# Side-chain swaps in a minibinder against an Rrf2 family regulator

This site posed a problem of mixed chemistry: lysines and arginines lay among leucine, isoleucine, proline and tyrosine side chains, so a binder had to accommodate positive charge and nonpolar surface together. The target was an Rrf2 family transcriptional regulator from Alphaproteobacteria, possibly a single domain of it. All structures were computed, and each change in binding reflects how a structure prediction model rated the variant's interface, not a measurement.

Target sequence: MNFRLTKRTMLAIEAVLDVAYYAGSQPVQAKEITQRQKIPMRYLEHVMQILVHKNILRGVRGPKGGYVLAKERRKISLADIIIILEQSMPSDDEDDGTVHSELGQMVISPVWNDLSSKIIDMLSEITLEDLCRRGEHLGVGGKNIETSDYII

Starting 69-residue minibinder: MFEGMTQEELVEFIENGGYKDLDQDELNELEDQLEEHSPDFDEFFIKAFLRYDDQEELWQAIYEFLKNN

Predicted complex (target, then binder):
């Protein structure tokens, strides 16, 4: 599998981050996510089921229900989400990046695999906590408008 | 917004590009109505949404699905 940020993976990352960022005393509802991200409810619910099954999210029942993180924000990395989606949904893509020539297989693939491994290692260092703090610093969703990191 | 529309009316709405003026809540309603008229729609839609990044390409594929089913 070539390292490529697929549409399904990017959308799943956005959904998890939305839950991490906006959940407070109340869970985040799917409708709120579709409104913020402009994505179909049918697709979002599909992604959310996978994330609940893989213990990234937890569903909360009732009229005030929705989704919360199943783990602390600092314990969930971008790499965790990517790996789960690539394992749970092996491919909707037409092309997996397979090379056919001897140069492709013996030279290109090993170089690409090494680079891909390094990219995953880097993504494992970026947690939802890091991303949420970045969003707050930038004022996303009207949060943290007057921050101690206020830059003149 | 789409209550009481027949499948033929929904297909014509799509063919005329009506989806282009809808917000996400309205798009969700249109998709719900299409699923009520076409029982295989849900499985088709998820695959089409993942396959097509362009809205016009997506809705053209949906149009063709509805015409063949």
């Amino acid at each position: 599998m070539n390292f490529r940020l697929t549409k399904r993976t990017m959308l799943a990352i956005e959904a998890v981050l939305d839950v991490a960022y906006y959940a407070g005393s109340q869970p985040v509802q799917a409708k709120e996510i579709t409104q913020r991200q402009k994505i179909p409810m049918r697709y979002l619910e599909h992604v959310m089921q996978i994330l609940v099954h893989k213990n990234i999210l937890r569903g909360v029942r009732g009229p005030k229900g929705g989704y919360v993180l199943a783990k602390e924000r600092r314990k969930i990395s971008l790499a965790d989400i990517i790996i789960i989606l690539e394992q749970s949904m092996p491919s909707d893509d037409e092309d997996d990046g397979t090379v056919h020539s001897e140069l492709g297989q013996m030279v290109i693939s090993p170089v690409w695999n090494d680079l891909s491994s390094k990219i995953i290692d880097m993504l494992s260092e970026i947690t939802l906590e890091d991303l949420c703090r970045r969003g707050e610093h930038l004022g996303v969703g009207g949060k943290n408008i007057e921050t101690s990191d206020y830059i003149i | 917004m789409f209550e009481g529309m027949t499948q033929e009316e929904l297909v014509e709405f799509i063919e005329n590009g009506g989806y282009k003026d809808l917000d996400q809540d309205e798009l969700n309603e249109l998709e719900d109505q299409l699923e009520e008229h076409s029982p295989d729609f849900d499985e088709f839609f998820i695959k089409a949404f993942l396959r097509y990044d362009d809205q016009e390409e997506l809705w053209q594929a949906i149009y063709e699905f509805l015409k063949n089913n």

The binder approached through helix 2, helix 3 and the following loop. Its D32, E35 and D42 formed salt bridges with target R42, and its D53 with target K7. Binder F45 and F49 flanked target P40. Each candidate carried one swap in the binder and was compared with the parent sequence, the best design up to that point.

## 1. E31→Y

E31→Y gave a poorer predicted binder and was dropped. The helix 2 glutamate had only grazed target P40 and R42, yet with tyrosine the model could not place the binder reliably. A bulky, neutral ring may have suited this spot beside an arginine less well than an acid.

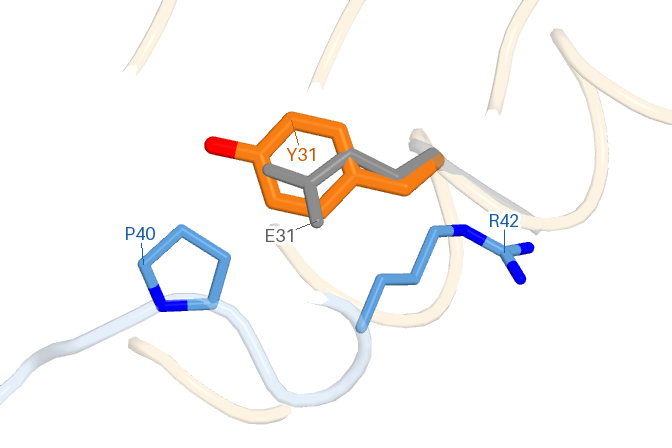
E31→Y near target P40 and R42, with the old side chain in gray, the new one in orange and target residues in blue. Dashes in these pictures mark polar contacts in a single prediction; the discussion ignores those that don't recur across predictions.

## 2. D42→Q

Computed binding held steady with D42→Q, and the parent sequence stayed. In helix 3, the aspartate's salt bridge to target R42 gave way to a hydrogen bond and side-chain contact with the same arginine, which apparently compensated for the lost charge.

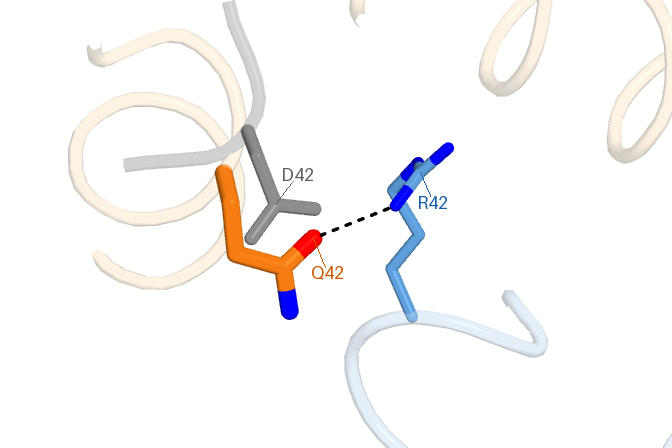
D42→Q beside target R42.

## 3. D42→E

D42→E was predicted to be harmless but brought no gain, so it was not kept. The longer acid preserved the salt bridge to target R42, while binder E35 lost its own bridge and binder F45 its contact with that arginine.

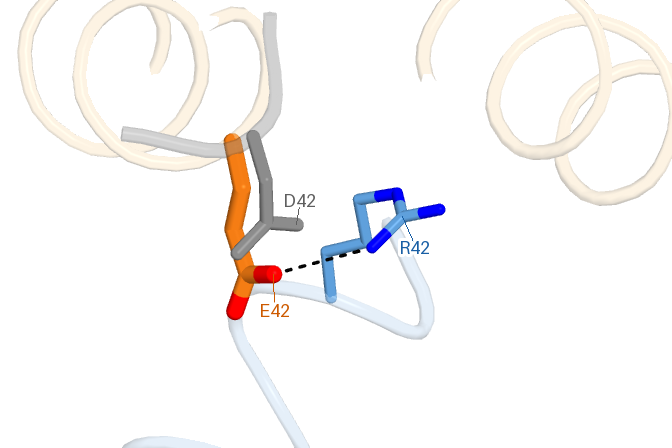
D42→E with target R42.

## 4. E35→Q

The E35→Q candidate ranked about level with the parent sequence, which was retained. The amide in helix 2 still lay against target R42 but formed no salt bridge. Binder D32 and D42 probably supplied enough negative charge without it.

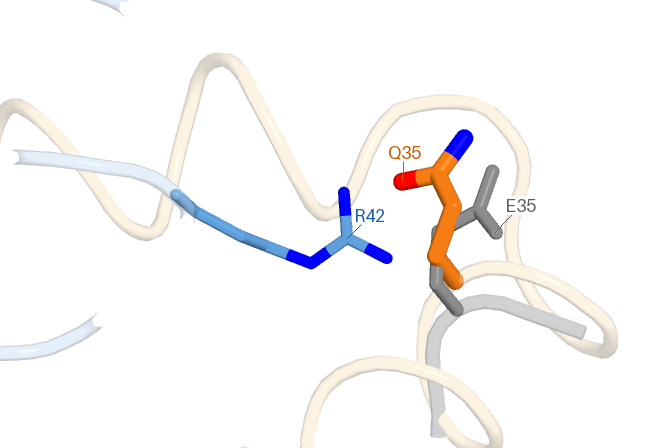
E35→Q next to target R42.

## 5. I46→Q

I46→Q left predicted binding essentially unchanged and was set aside. The helix 3 isoleucine had rested on target H46, whereas glutamine only brushed target R42, Y43 and H46. The original nonpolar contact therefore seemed to contribute little.

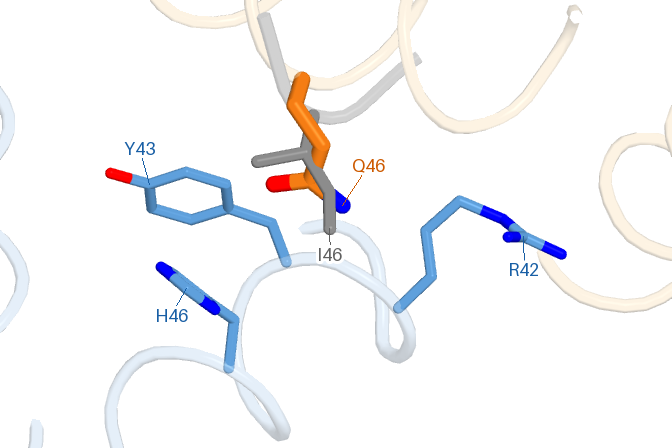
I46→Q near target R42, Y43 and H46.

## 6. L50→Y

Computed binding went up with L50→Y, and this candidate became the parent sequence. Leucine, late in helix 3, had contacted target R8 and Y43. Tyrosine kept both and also reached target H46, M89 and P90.

Target R8 gained a salt bridge from binder D53, along with side-chain contact and a backbone hydrogen bond from binder F49. In helix 2, Q24 lost its hydrogen bond to the target I39 backbone, D25 its hydrogen bond to target Q35, and E35 its bridge to target R42. The ring's wider coverage and the closer engagement of R8 plausibly outweighed these losses.

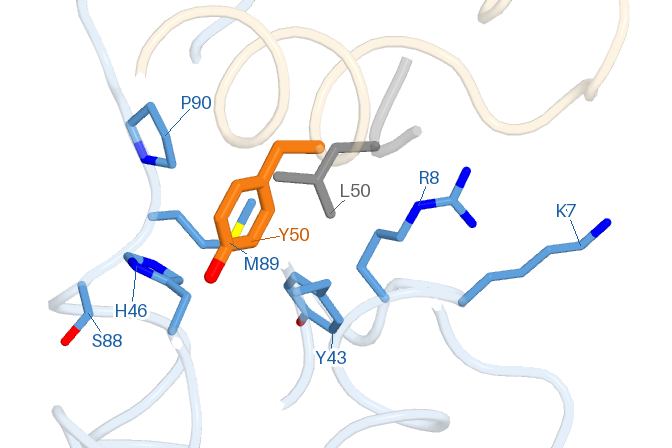
L50→Y among target R8, Y43, H46, M89 and P90.

## 7. E31→Y

On the parent sequence carrying Y50, E31→Y ranked far worse and was discarded. The glutamate had by now settled against target R42, and tyrosine again left the binding arrangement uncertain. The repeated result suggested that this position accommodated an aromatic ring poorly, whether through its bulk or the loss of charge.

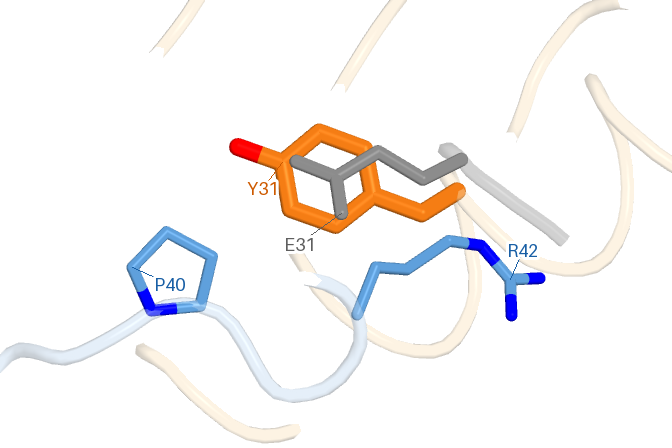
E31→Y alongside target P40 and R42.

## 8. V11→I

V11→I made no appreciable difference to predicted binding and was not adopted. Neither side chain at this helix 1 position made lasting contact with the target, so the extra carbon had no evident role at the interface.

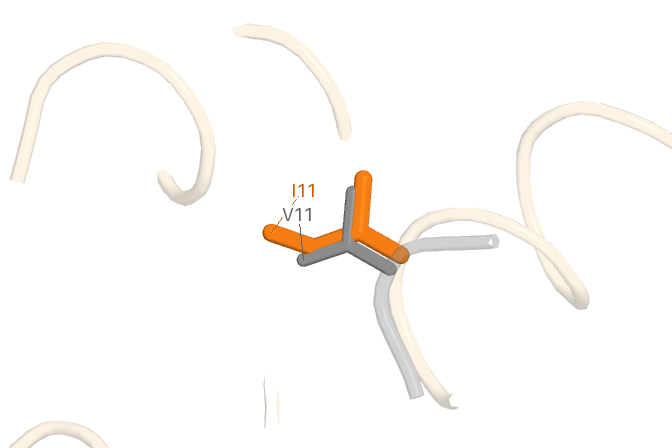
V11→I, with no target residue close enough to be drawn.

## 9. Q24→L

Q24→L was predicted to impair binding, so the parent sequence stood. The helix 2 glutamine had leaned on target I39, and with leucine no dependable complex emerged. Leucine would ordinarily suit a nonpolar neighbor, and the contacts did not explain the decline.

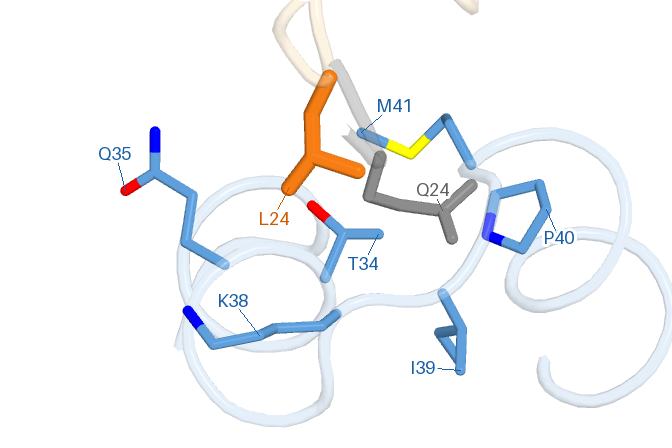
Q24→L near target T34, K38 and I39.

## 10. F41→L

Computed binding went down sharply with F41→L, which was rejected. The helix 3 phenylalanine had made only glancing contact with target R42, yet the leucine variant had no well-defined position on the target. So light a contact hardly accounted for the loss; the ring may instead have supported the binder's own fold.

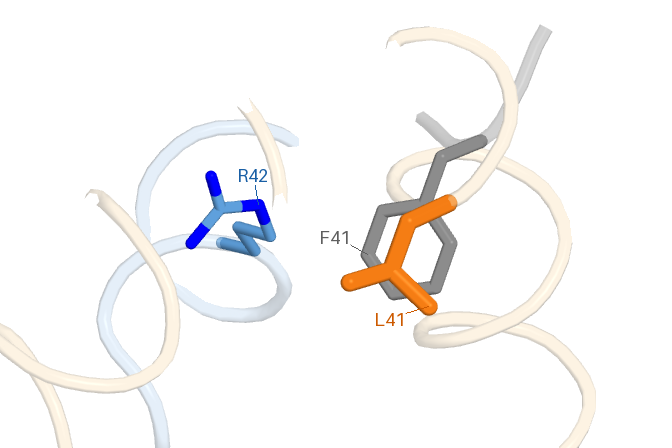
F41→L in the vicinity of target R42.

## 11. Y50→E

Y50→E produced a better predicted binder and was carried forward. Glutamate gave up the ring's contacts with target H46, M89 and P90, but stayed against target R8 and Y43 and added a hydrogen bond to Y43.

Binder E35 recovered its salt bridge with target R42, and binder I46 met target Y43. The backbone hydrogen bond from binder F49 moved from target R8 back to K7, while F49's side-chain contact and D53's bridge with R8 disappeared. A hydrogen-bonding acid near basic residues seemed to be worth more here than the ring's broader coverage.

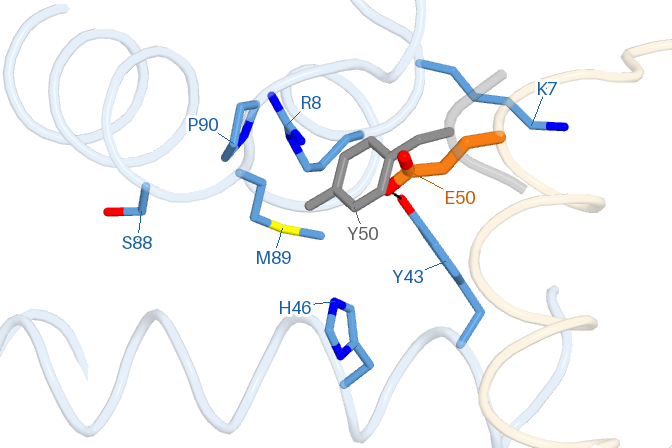
Y50→E among target R8, Y43, H46, M89 and P90.

## 12. F49→Q

F49→Q was predicted to be very harmful and was not retained. The helix 3 phenylalanine had nestled among target K7, L11, P40 and Y43, with its backbone hydrogen-bonded to K7. With glutamine, the model found no convincing fit. A smaller, polar side chain probably could not fill this largely nonpolar patch.

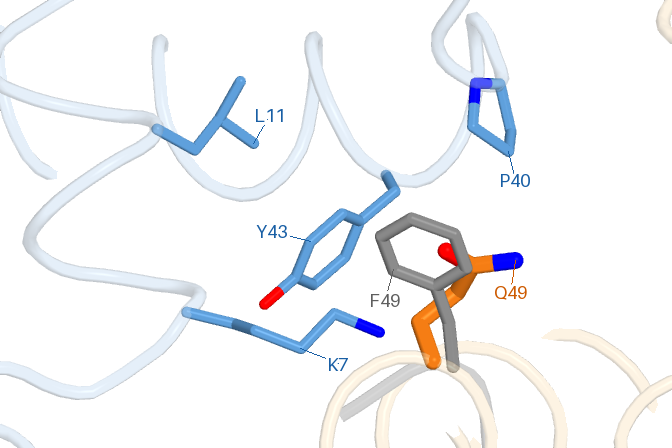
F49→Q amid target K7, L11, P40 and Y43.

## 13. Q24→L

With E50 in place, Q24→L was predicted to improve binding, and the candidate became the parent sequence. Glutamine had contacted target K38 and I39, whereas leucine sat against target T34, whose methyl group offered a nonpolar partner. Binder F49 exchanged target L11 for I39, and binder E50 gained a salt bridge with target R8.

The same swap had ranked worse alongside Y50, so its value depended on position 50. Leucine may have allowed a small shift of the binder that paid off when an acid was available to meet R8.

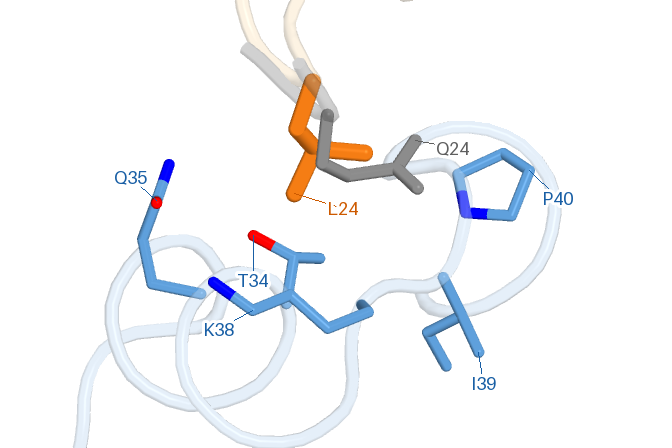
Q24→L beside target T34, K38 and I39.

## 14. W59→F

The W59→F candidate ranked much the same as the parent sequence and was passed over. Neither ring at this helix 4 position touched the target consistently, in keeping with the neutral result.

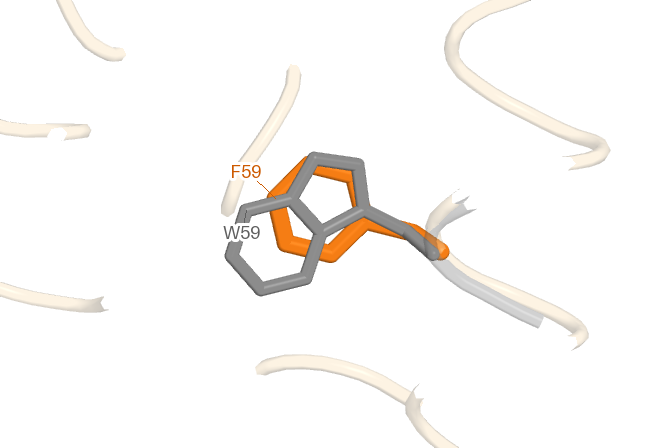
W59→F, with no target residue near enough to appear.

## 15. N28→D

Predicted binding scarcely moved with N28→D, and asparagine was kept. Both residues hydrogen-bonded from helix 2 to the backbone of target M41. Each offered a similarly placed oxygen, which may explain why the added charge mattered little.

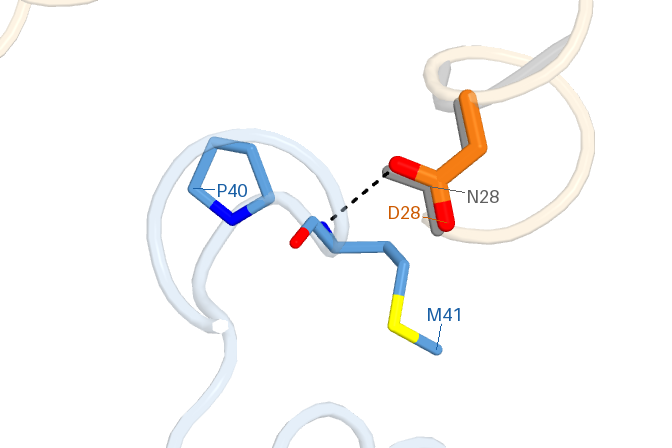
N28→D near target P40 and M41.

## 16. D42→H

D42→H was predicted to be neither helpful nor harmful, leaving the parent sequence unchanged. Histidine maintained contact with target R42 and replaced the salt bridge with a hydrogen bond. Together with glutamine and glutamate, it suggested that a polar partner sufficed here, charged or not.

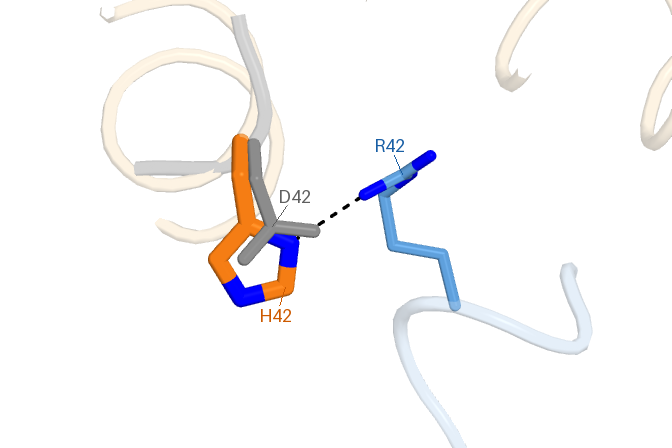
D42→H against target R42.

## The final design and the target's preferences

The best design overall carried Q24→L + L50→E, the latter reached by way of tyrosine. It was a far better predicted binder than the starting design, with a confidently modelled interface.

Final sequence: MFEGMTQEELVEFIENGGYKDLDLDELNELEDQLEEHSPDFDEFFIKAFERYDDQEELWQAIYEFLKNN

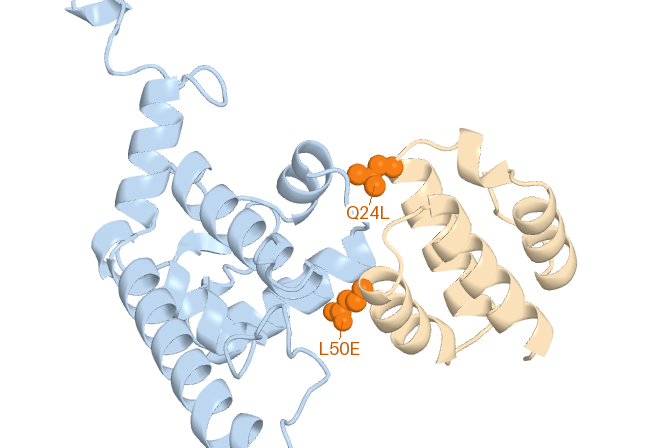
The final complex, with the target in pale blue, the binder in pale orange and the side chains changed from the start as orange spheres.

The predictions favored an aromatic anchor surrounded by acidic and polar groups. Binder F49 filled the patch formed by target K7, I39, P40 and Y43, with binder F45 alongside on target P40 and R42. At binder position 50, glutamate was preferred, hydrogen-bonding to target Y43 and bridging to target R8. Leucine at binder position 24, against target T34, helped with E50 but not with Y50.

Binder D32, E35 and D42 surrounded target R42, although either of the last two could individually become a neutral polar residue. Binder D53 and the backbone of Y52 held target K7, and binder D25 met target K31 and Q35, though none of these was varied. Binder position 28 accepted asparagine or aspartate against the target M41 backbone, and position 46 tolerated glutamine.

The predictions argued against glutamine at binder position 49, tyrosine at 31 and leucine at 41, even though the last two positions had made only modest contact with the target.